Student: The target is subunit F of the V-type ATP synthase from Haploplasma modicum, and the binder is a nanobody.

Target sequence: MKNNESIVCLGHDENALLFNSSGIRGIVVKDRSKLLDEINLLIKNDIKIILISDNFKKEVEEVRNELNGVYPIFLLLPLDGISKDGVEQIRKDVERATGINLF

Starting nanobody: QVQLQESGGGLVQPGGSLRLSCAASGRTLNAVFSSWFRQAPGKEREFVAVAIDGGVQTFYADSVQGRFTVSRDDAKNTVYLQMNSLKPEDTAVYYCAIAEFRRSEGLKTYWGQGTQVTVSA

Computed backbone of the complex, before any changes:
Amino acid sequence: MKNNESIVCLGHDENALLFNSSGIRGIVVKDRSKLLDEINLLIKNDIKIILISDNFKKEVEEVRNELNGVYPIFLLLPLDGISKDGVEQIRKDVERATGINLF
Amino acid sequence: QVQLQESGGGLVQPGGSLRLSCAASGRTLNAVFSSWFRQAPGKEREFVAVAIDGGVQTFYADSVQGRFTVSRDDAKNTVYLQMNSLKPEDTAVYYCAIAEFRRSEGLKTYWGQGTQVTVSA
Repeated sequence: MKNNESIVCLGHDENALLFNSSGIRGIVVKDRSKLLDEINLLIKNDIKIILISDNFKKEVEEVRNELNGVYPIFLLLPLDGISKDGVEQIRKDVERATGINLF
Repeated sequence: QVQLQESGGGLVQPGGSLRLSCAASGRTLNAVFSSWFRQAPGKEREFVAVAIDGGVQTFYADSVQGRFTVSRDDAKNTVYLQMNSLKPEDTAVYYCAIAEFRRSEGLKTYWGQGTQVTVSA
């Protein structure tokens, strides 16, 4: 089964990489000054859902205010202390709640 | 324990409107997804709408886009679905679902018991 190409996790530390085991590409952005560049690259590549550390809430709010369409959907997550089981459940819940796998 | 209760369903004529409510009790939820699903007789449950992070972003199934509006009132711990221009094909049991982040479980989803919406002349 292919990884879902429309969903990415952006984290402030290596907890984002746990998502790779659940078919969600994890990206670590340690340098906050580069976060908006990374988000814009994901938007250019038609990423529909961005799971993102709530550490980046202000940057997400700025991007949301400038969006012209429905996508991407940002999901702010407190990633500190997340477990592998929690990551897998997030994948399933996101797919269900957004309807991506219902059609 | 968190419990969800939908209300506001009923019988309505085509072209009419209904507003569904889903009240959560037990404790205040830090809702990441506040969603509505529906299930028509003989069909699988299908996604209708979701409000994300208190409604800062919303997303809708194509079949309801432009007719339905989802919202959330965090202070009342309540999710709403405003349904306008209702059609017979909107007839279904409507369920709310609220997901909050739980560190060890990811998103924990709570479901309501459903409210019937019937659109018939």

How does the starting design sit?

Tutor: All structures and binding effects here are computed rather than measured. Numbering is sequential along each chain, with no antibody scheme.

The nanobody's CDR1 lies against a target strand at Leu75 and a helix at Val94 and Ala97. CDR2 meets target Arg64 and the stretch from Val70 to Phe74. CDR3 reaches from the target loop around Pro78 to that same helix, while framework Phe37 and Phe47 cover the helix's end.

Student: What happens with Phe101 to Leu in CDR3?

Tutor: The mutant is predicted to bind more weakly. The ring lies among target Leu77, Pro78, Ile82 and Ile90, and with leucine the complex cannot be placed reliably. A smaller side chain may underfill this hydrophobic patch.

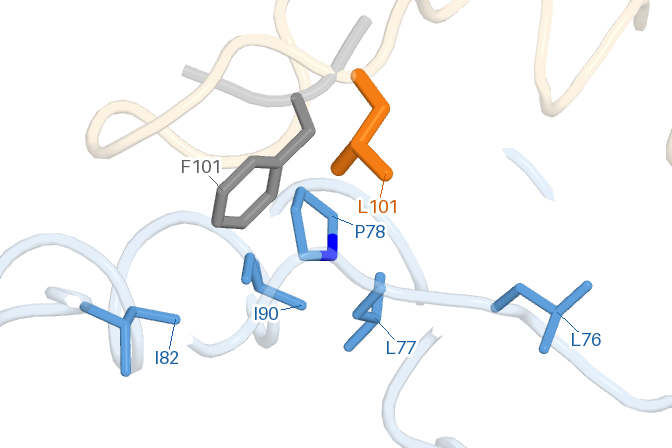
Phe101 to Leu near target Leu77, Pro78, Ile82 and Ile90, with the old side chain gray, the new one orange and target residues blue. These views use one predicted model apiece and draw its polar contacts as dashes; a bond that most other predictions lack is treated as absent in the text.

Student: And Ile52 to Asp in CDR2?

Tutor: Computed binding goes down. Isoleucine rests against target Ile73, whereas the mutant's position is uncertain. Burying a charge against that nonpolar side chain is probably costly.

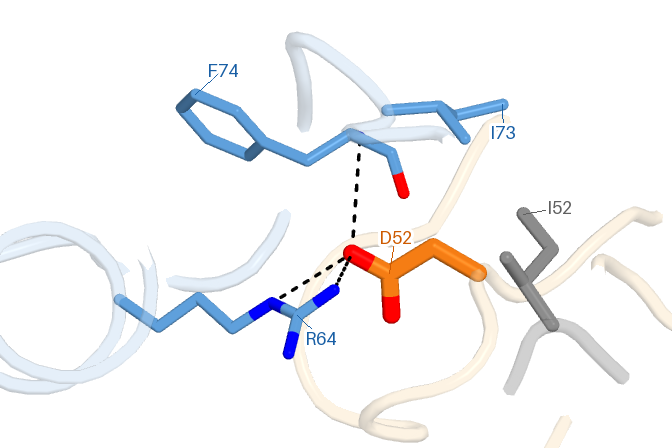
Ile52 to Asp, with target Arg64, Ile73 and Phe74.

Student: What about Arg102 to Val together with Glu105 to Ser, both in CDR3?

Tutor: The pair ranks lower, and no dependable binding mode emerges. Arg102 has no lasting hold on the target, and Glu105 only brushes target Gly86 and Gln89, so the contacts do not explain the result.

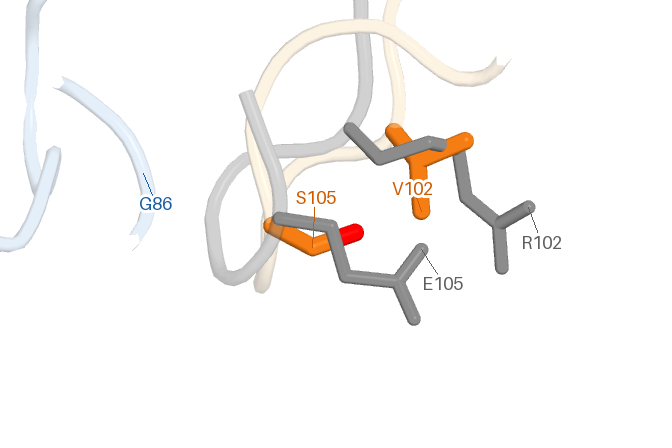
Arg102 to Val and Glu105 to Ser, with target Gly86.

Student: How does Val32 to Pro in CDR1 fare?

Tutor: It is predicted to be deleterious. Valine leans on target Leu75, while the proline mutant has no trustworthy placement. Proline restricts the backbone and removes its amide hydrogen, which may distort the loop. The starting design remains the running best.

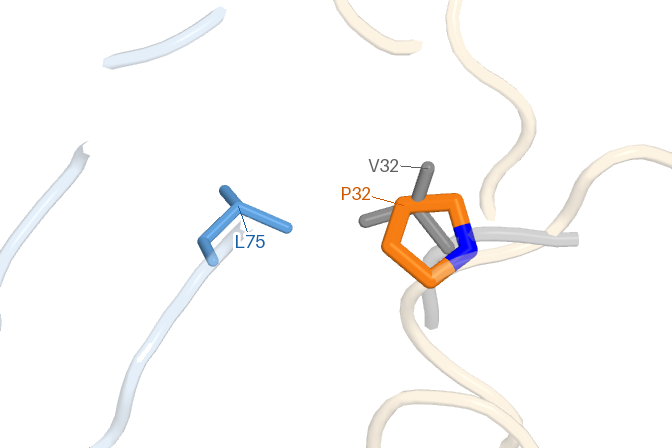
Val32 to Pro beside target Leu75.

Student: And Val56 to Ala in CDR2?

Tutor: This is expected to enhance affinity, and it becomes the running best. Alanine keeps valine's contact with target Arg64, and the binder's Asp53, already salt-bridged to that arginine, now also nestles against it. Less bulk may let the loop settle closer.

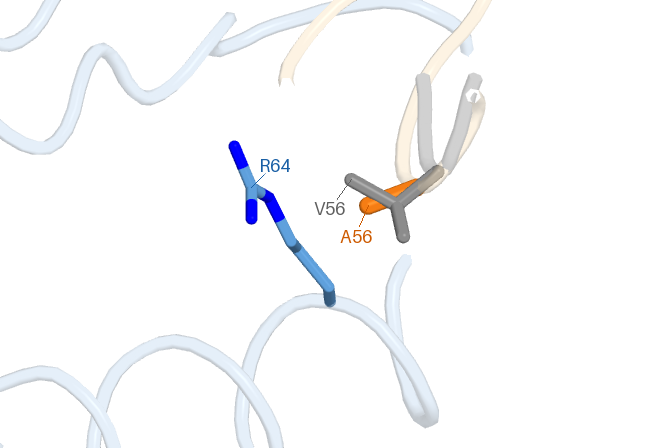
Val56 to Ala beside target Arg64.

Student: With Ala56 in place, what does Leu107 to Glu in CDR3 do?

Tutor: Computed binding drops sharply. Leucine lies against target Ile90 and Asp93, with a backbone hydrogen bond to the latter. The mutant cannot be positioned with confidence, plausibly because glutamate gives up hydrophobic contact and brings a negative charge close to the aspartate.

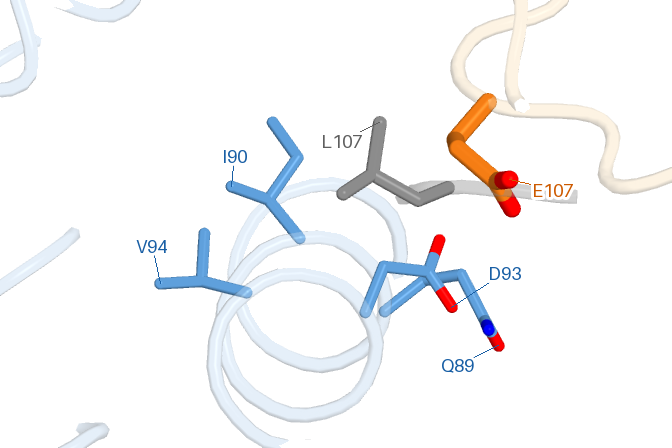
Leu107 to Glu, with target Gln89, Ile90, Asp93 and Val94.

Student: What about Ala99 to Thr with Glu105 to Ser, in CDR3?

Tutor: This mutant is predicted to bind more tightly, and both replacements are kept. Thr99 grazes target Ala97, where alanine has no stable contact, and Ser105 remains peripheral, near target Asp85 and Gly86. Binder Val32 gains contact with target Leu75, and binder Arg103 gains a hydrogen bond to the target's Pro78 backbone, although Leu107 loses its own to target Asp93. Neither replacement can be credited alone.

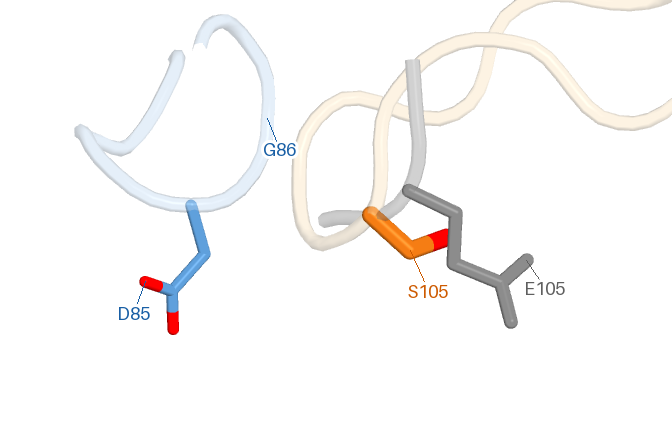
Glu105 to Ser, with target Asp85 and Gly86.

Student: And Arg103 to Tyr with Ser105 to Thr?

Tutor: Together they are expected to reduce affinity. Arg103 hydrogen-bonds to the backbone of target Pro78 and Asp80. Tyrosine lies against target Pro78 and Gly81 and keeps a backbone link to Ser83, but loses those two bonds. Thr105 just skims target Gly86. The lost bonds are a plausible cause, though the replacements are not separated.

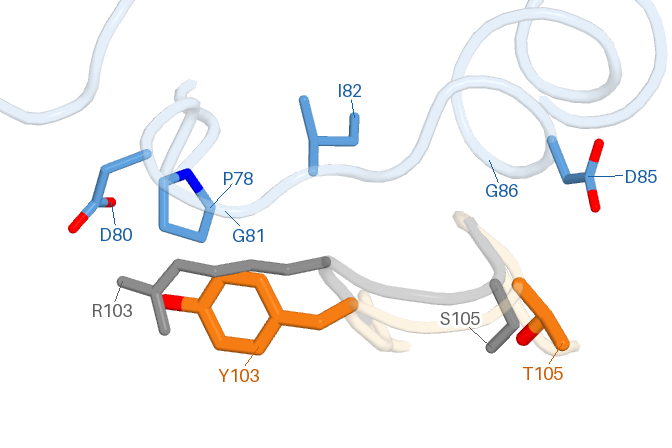
Arg103 to Tyr and Ser105 to Thr, with target Pro78, Asp80, Gly81, Ile82 and Gly86.

Student: How about Arg102 to Val with Ser104 to Gly?

Tutor: Computed binding goes up substantially, making this the running best. Val102 only brushes target Gly81, but Gly104 trades serine's backbone bond to target Ser83 for a backbone-to-backbone bond with Gly81. The binder's Ser105 now pairs with the Ser83 backbone, Phe101 reaches Gly81, and Arg103 exchanges several backbone-mediated bonds for a salt bridge with target Asp80.

Glycine's flexibility may permit this rearrangement. Val102 and Ser105 rank lower as a pair in the starting design, so their surroundings seem to matter.

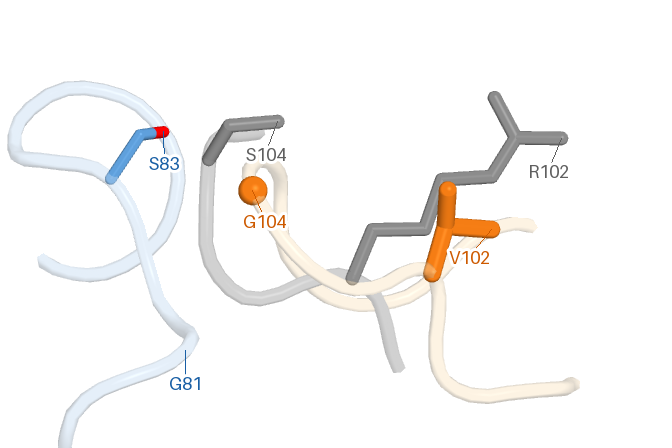
Arg102 to Val and Ser104 to Gly, with target Gly81 and Ser83.

Student: What if Val102 to Leu is combined with Gly104 to Leu?

Tutor: That mutant ranks far lower. Leu102 makes no persistent contact, and Leu104 bonds through its backbone to target Ser83 and Gly86 instead of Gly81. The binder gains contacts with target Ile90 and Pro78, but loses Arg103's salt bridge, Phe101's contact with Gly81 and Phe37's with target Arg96. The extra bulk seems to shift the loop.

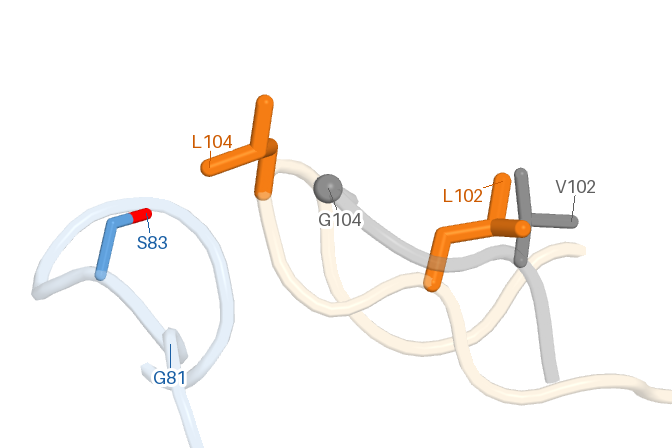
Val102 to Leu and Gly104 to Leu, with target Gly81 and Ser83.

Student: And Phe33 to Arg in CDR1, with Asp53 to Leu in CDR2?

Tutor: The combination is predicted to be strongly deleterious, and its placement is unreliable. Phe33 sits among target Leu75, Val94, Ala97 and Thr98, a largely nonpolar setting for a charge. Leucine at 53 cannot form the salt bridge with target Arg64. Either could be responsible.

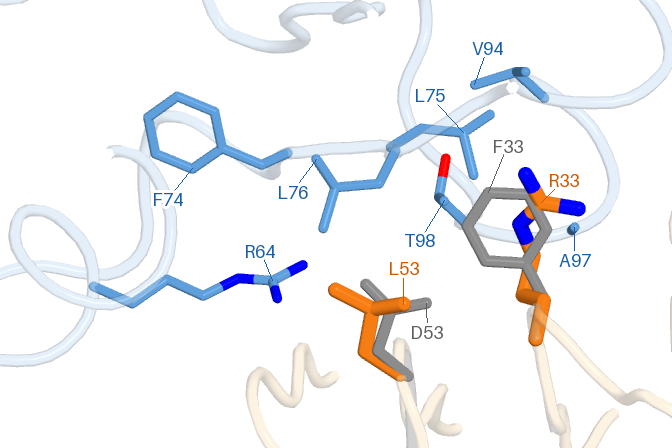
Phe33 to Arg and Asp53 to Leu, laid onto the earlier design's pose, with target Arg64, Leu75, Val94, Ala97 and Thr98.

Student: What about Asp53 to Ile with Ser105 to Ile?

Tutor: Much weaker binding is predicted, with no convincing arrangement of the complex. Isoleucine at 53 cannot pair with the charge of target Arg64, and a branched side chain at 105 may disturb the backbone bonds to target Ser83. Their shares of the loss are unknown.

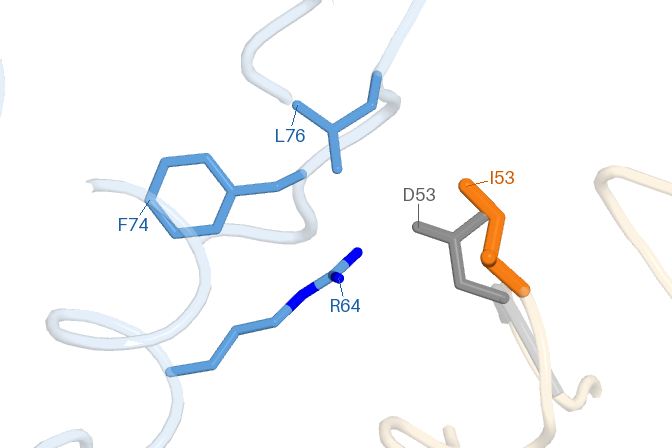
Asp53 to Ile, laid onto the earlier design's pose, with target Arg64, Phe74 and Leu76.

Student: And Gly104 to Ser alone?

Tutor: Computed binding goes down. The backbone at 104 bonds to target Ser83 instead of Gly81, Ser105 loses its bonds to Ser83, and Arg103 loses its salt bridge with target Asp80. This reversal isolates glycine's contribution and suggests that even a small side chain upsets the turn.

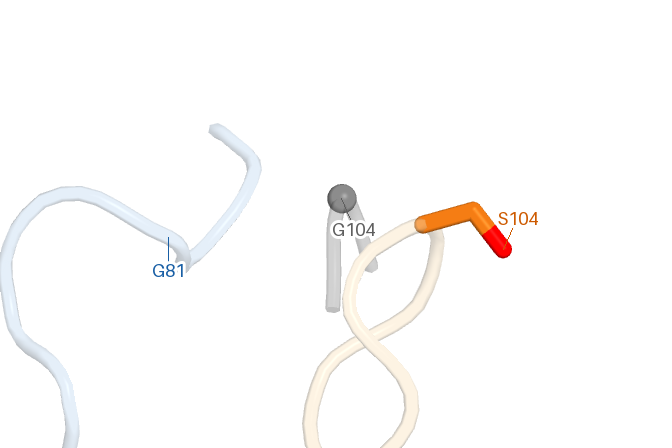
Gly104 to Ser beside target Gly81.

Student: What does Phe33 to Leu do?

Tutor: It ranks higher and is carried into the running best. Leucine keeps the contacts with target Leu75 and Ala97 but gives up Val94 and Thr98. The contacts alone do not explain the gain, though a smaller hydrophobic side chain may fit more easily between strand and helix.

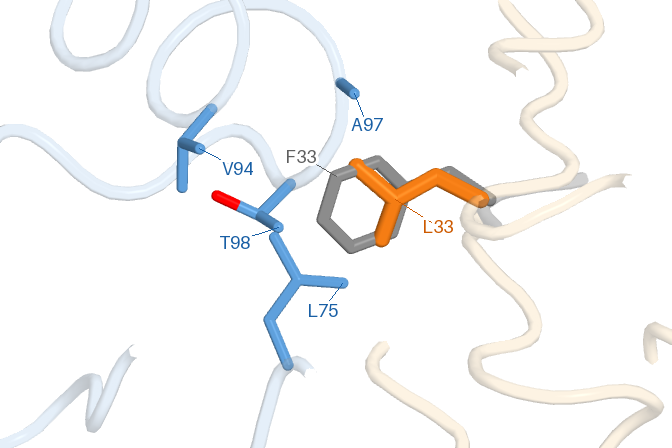
Phe33 to Leu, with target Leu75, Val94, Ala97 and Thr98.

Student: And Ala56 to Gly?

Tutor: This is expected to reduce affinity greatly, and the docking becomes uncertain. Glycine removes the methyl group resting on target Arg64 and may loosen CDR2. Since alanine also outranks valine, the site seems to favor a small side chain over either a larger one or none.

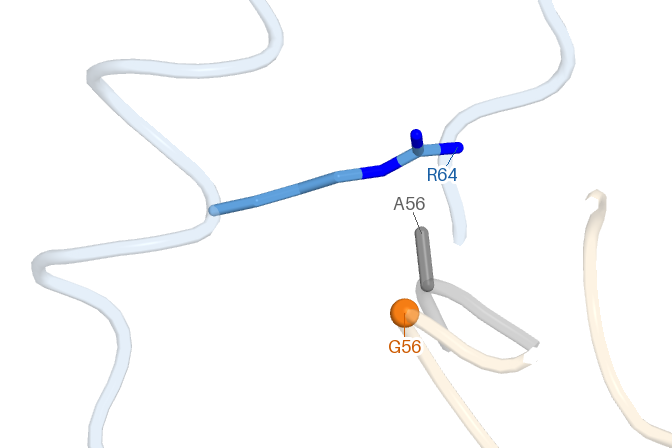
Ala56 to Gly beside target Arg64.

Student: How does Gly106 to Asn in CDR3 fare?

Tutor: It ranks much lower. Glycine lightly touches target Ile82 and Gly86, and asparagine only the latter. Binder Ser105 picks up Ile82 and hydrogen bonds to the backbone of target Pro78 and Asp80, but Phe101 loses Gly81 and Ile82, and Arg103 loses its salt bridge. The added side chain probably reshapes the loop.

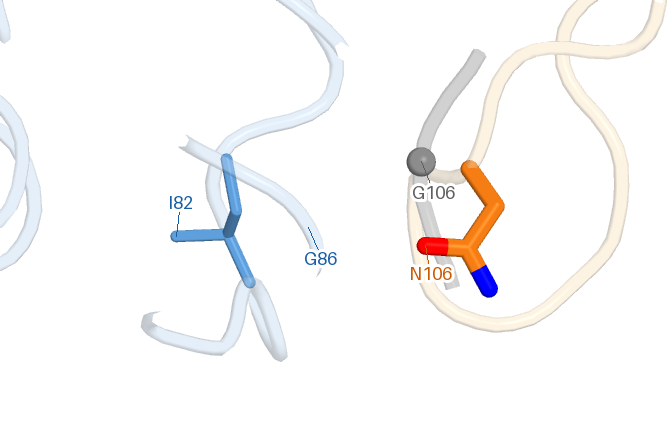
Gly106 to Asn, with target Ile82 and Gly86.

Student: And Thr109 to Asn, later in CDR3?

Tutor: Computed binding falls steeply, leaving no reliable model of the complex. Threonine both hydrogen-bonds to target Arg96 and rests against it. Asparagine is also polar, but its different reach and lack of a methyl group may spoil that fit.

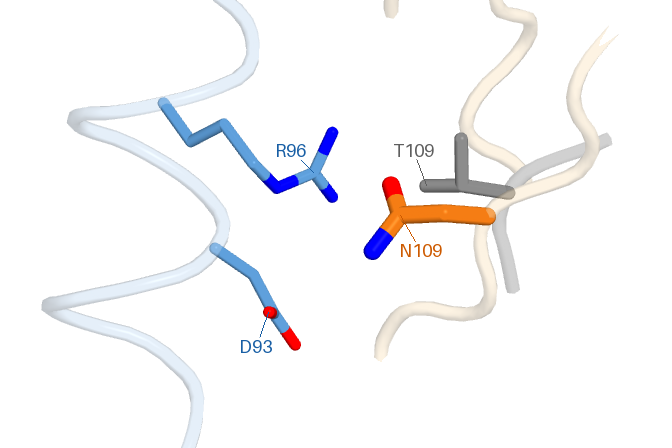
Thr109 to Asn, with target Asp93 and Arg96.

Student: What about Phe101 to His?

Tutor: The mutant is predicted to bind far more weakly. Histidine keeps target Pro78, touches Leu77 and hydrogen-bonds to the Leu76 backbone, but abandons Gly81 and Ile82. Binder Leu107 gains target Leu77, while Arg103 loses its salt bridge and Gly81 contact, and Val50 loses target Thr98. Taken with the leucine mutant, this suggests a preference for a large, nonpolar ring.

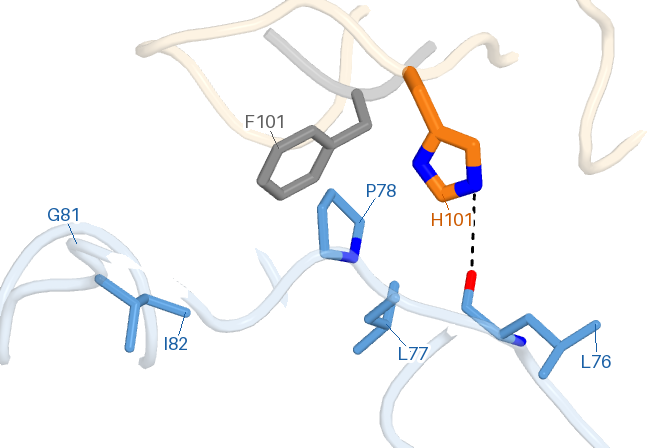
Phe101 to His, with target Leu76, Leu77, Pro78, Gly81 and Ile82.

Student: Which design is best overall?

Tutor: The one carrying Phe33 to Leu, Val56 to Ala, Ala99 to Thr, Arg102 to Val, Ser104 to Gly and Glu105 to Ser. It ranks far above the start, with a confidently predicted interface.

Final nanobody: QVQLQESGGGLVQPGGSLRLSCAASGRTLNAVLSSWFRQAPGKEREFVAVAIDGGAQTFYADSVQGRFTVSRDDAKNTVYLQMNSLKPEDTAVYYCAITEFVRGSGLKTYWGQGTQVTVSA

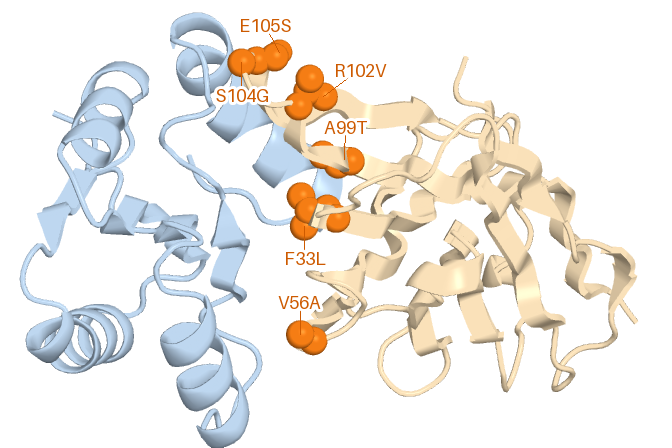
The final complex, with the target pale blue, the binder pale orange and side chains that differ from the start as orange spheres.

Student: What does this target want from a binder?

Tutor: The predictions favor hydrophobic side chains along its strand and helix: binder Val32 and Leu33 at target Leu75, Ile52 at Ile73, and Leu107 at Ile90. Around target Arg64, they favor a small Ala56 beside the hydrogen-bonding Gln57 and acidic Asp53, though the aspartate is only ever replaced alongside another residue. Target Arg96 is suited by binder Thr109, with framework Phe37 and Trp111 alongside.

At the target loop from Pro78 to Ser83, they favor a CDR3 with phenylalanine at 101, arginine at 103 facing target Asp80, and glycines at 104 and 106, in a turn that pairs backbone with backbone. They disfavor charges on the hydrophobic patches, proline at 32, glycine at 56, asparagine at 109 and side chains in place of those CDR3 glycines, even when new contacts appear.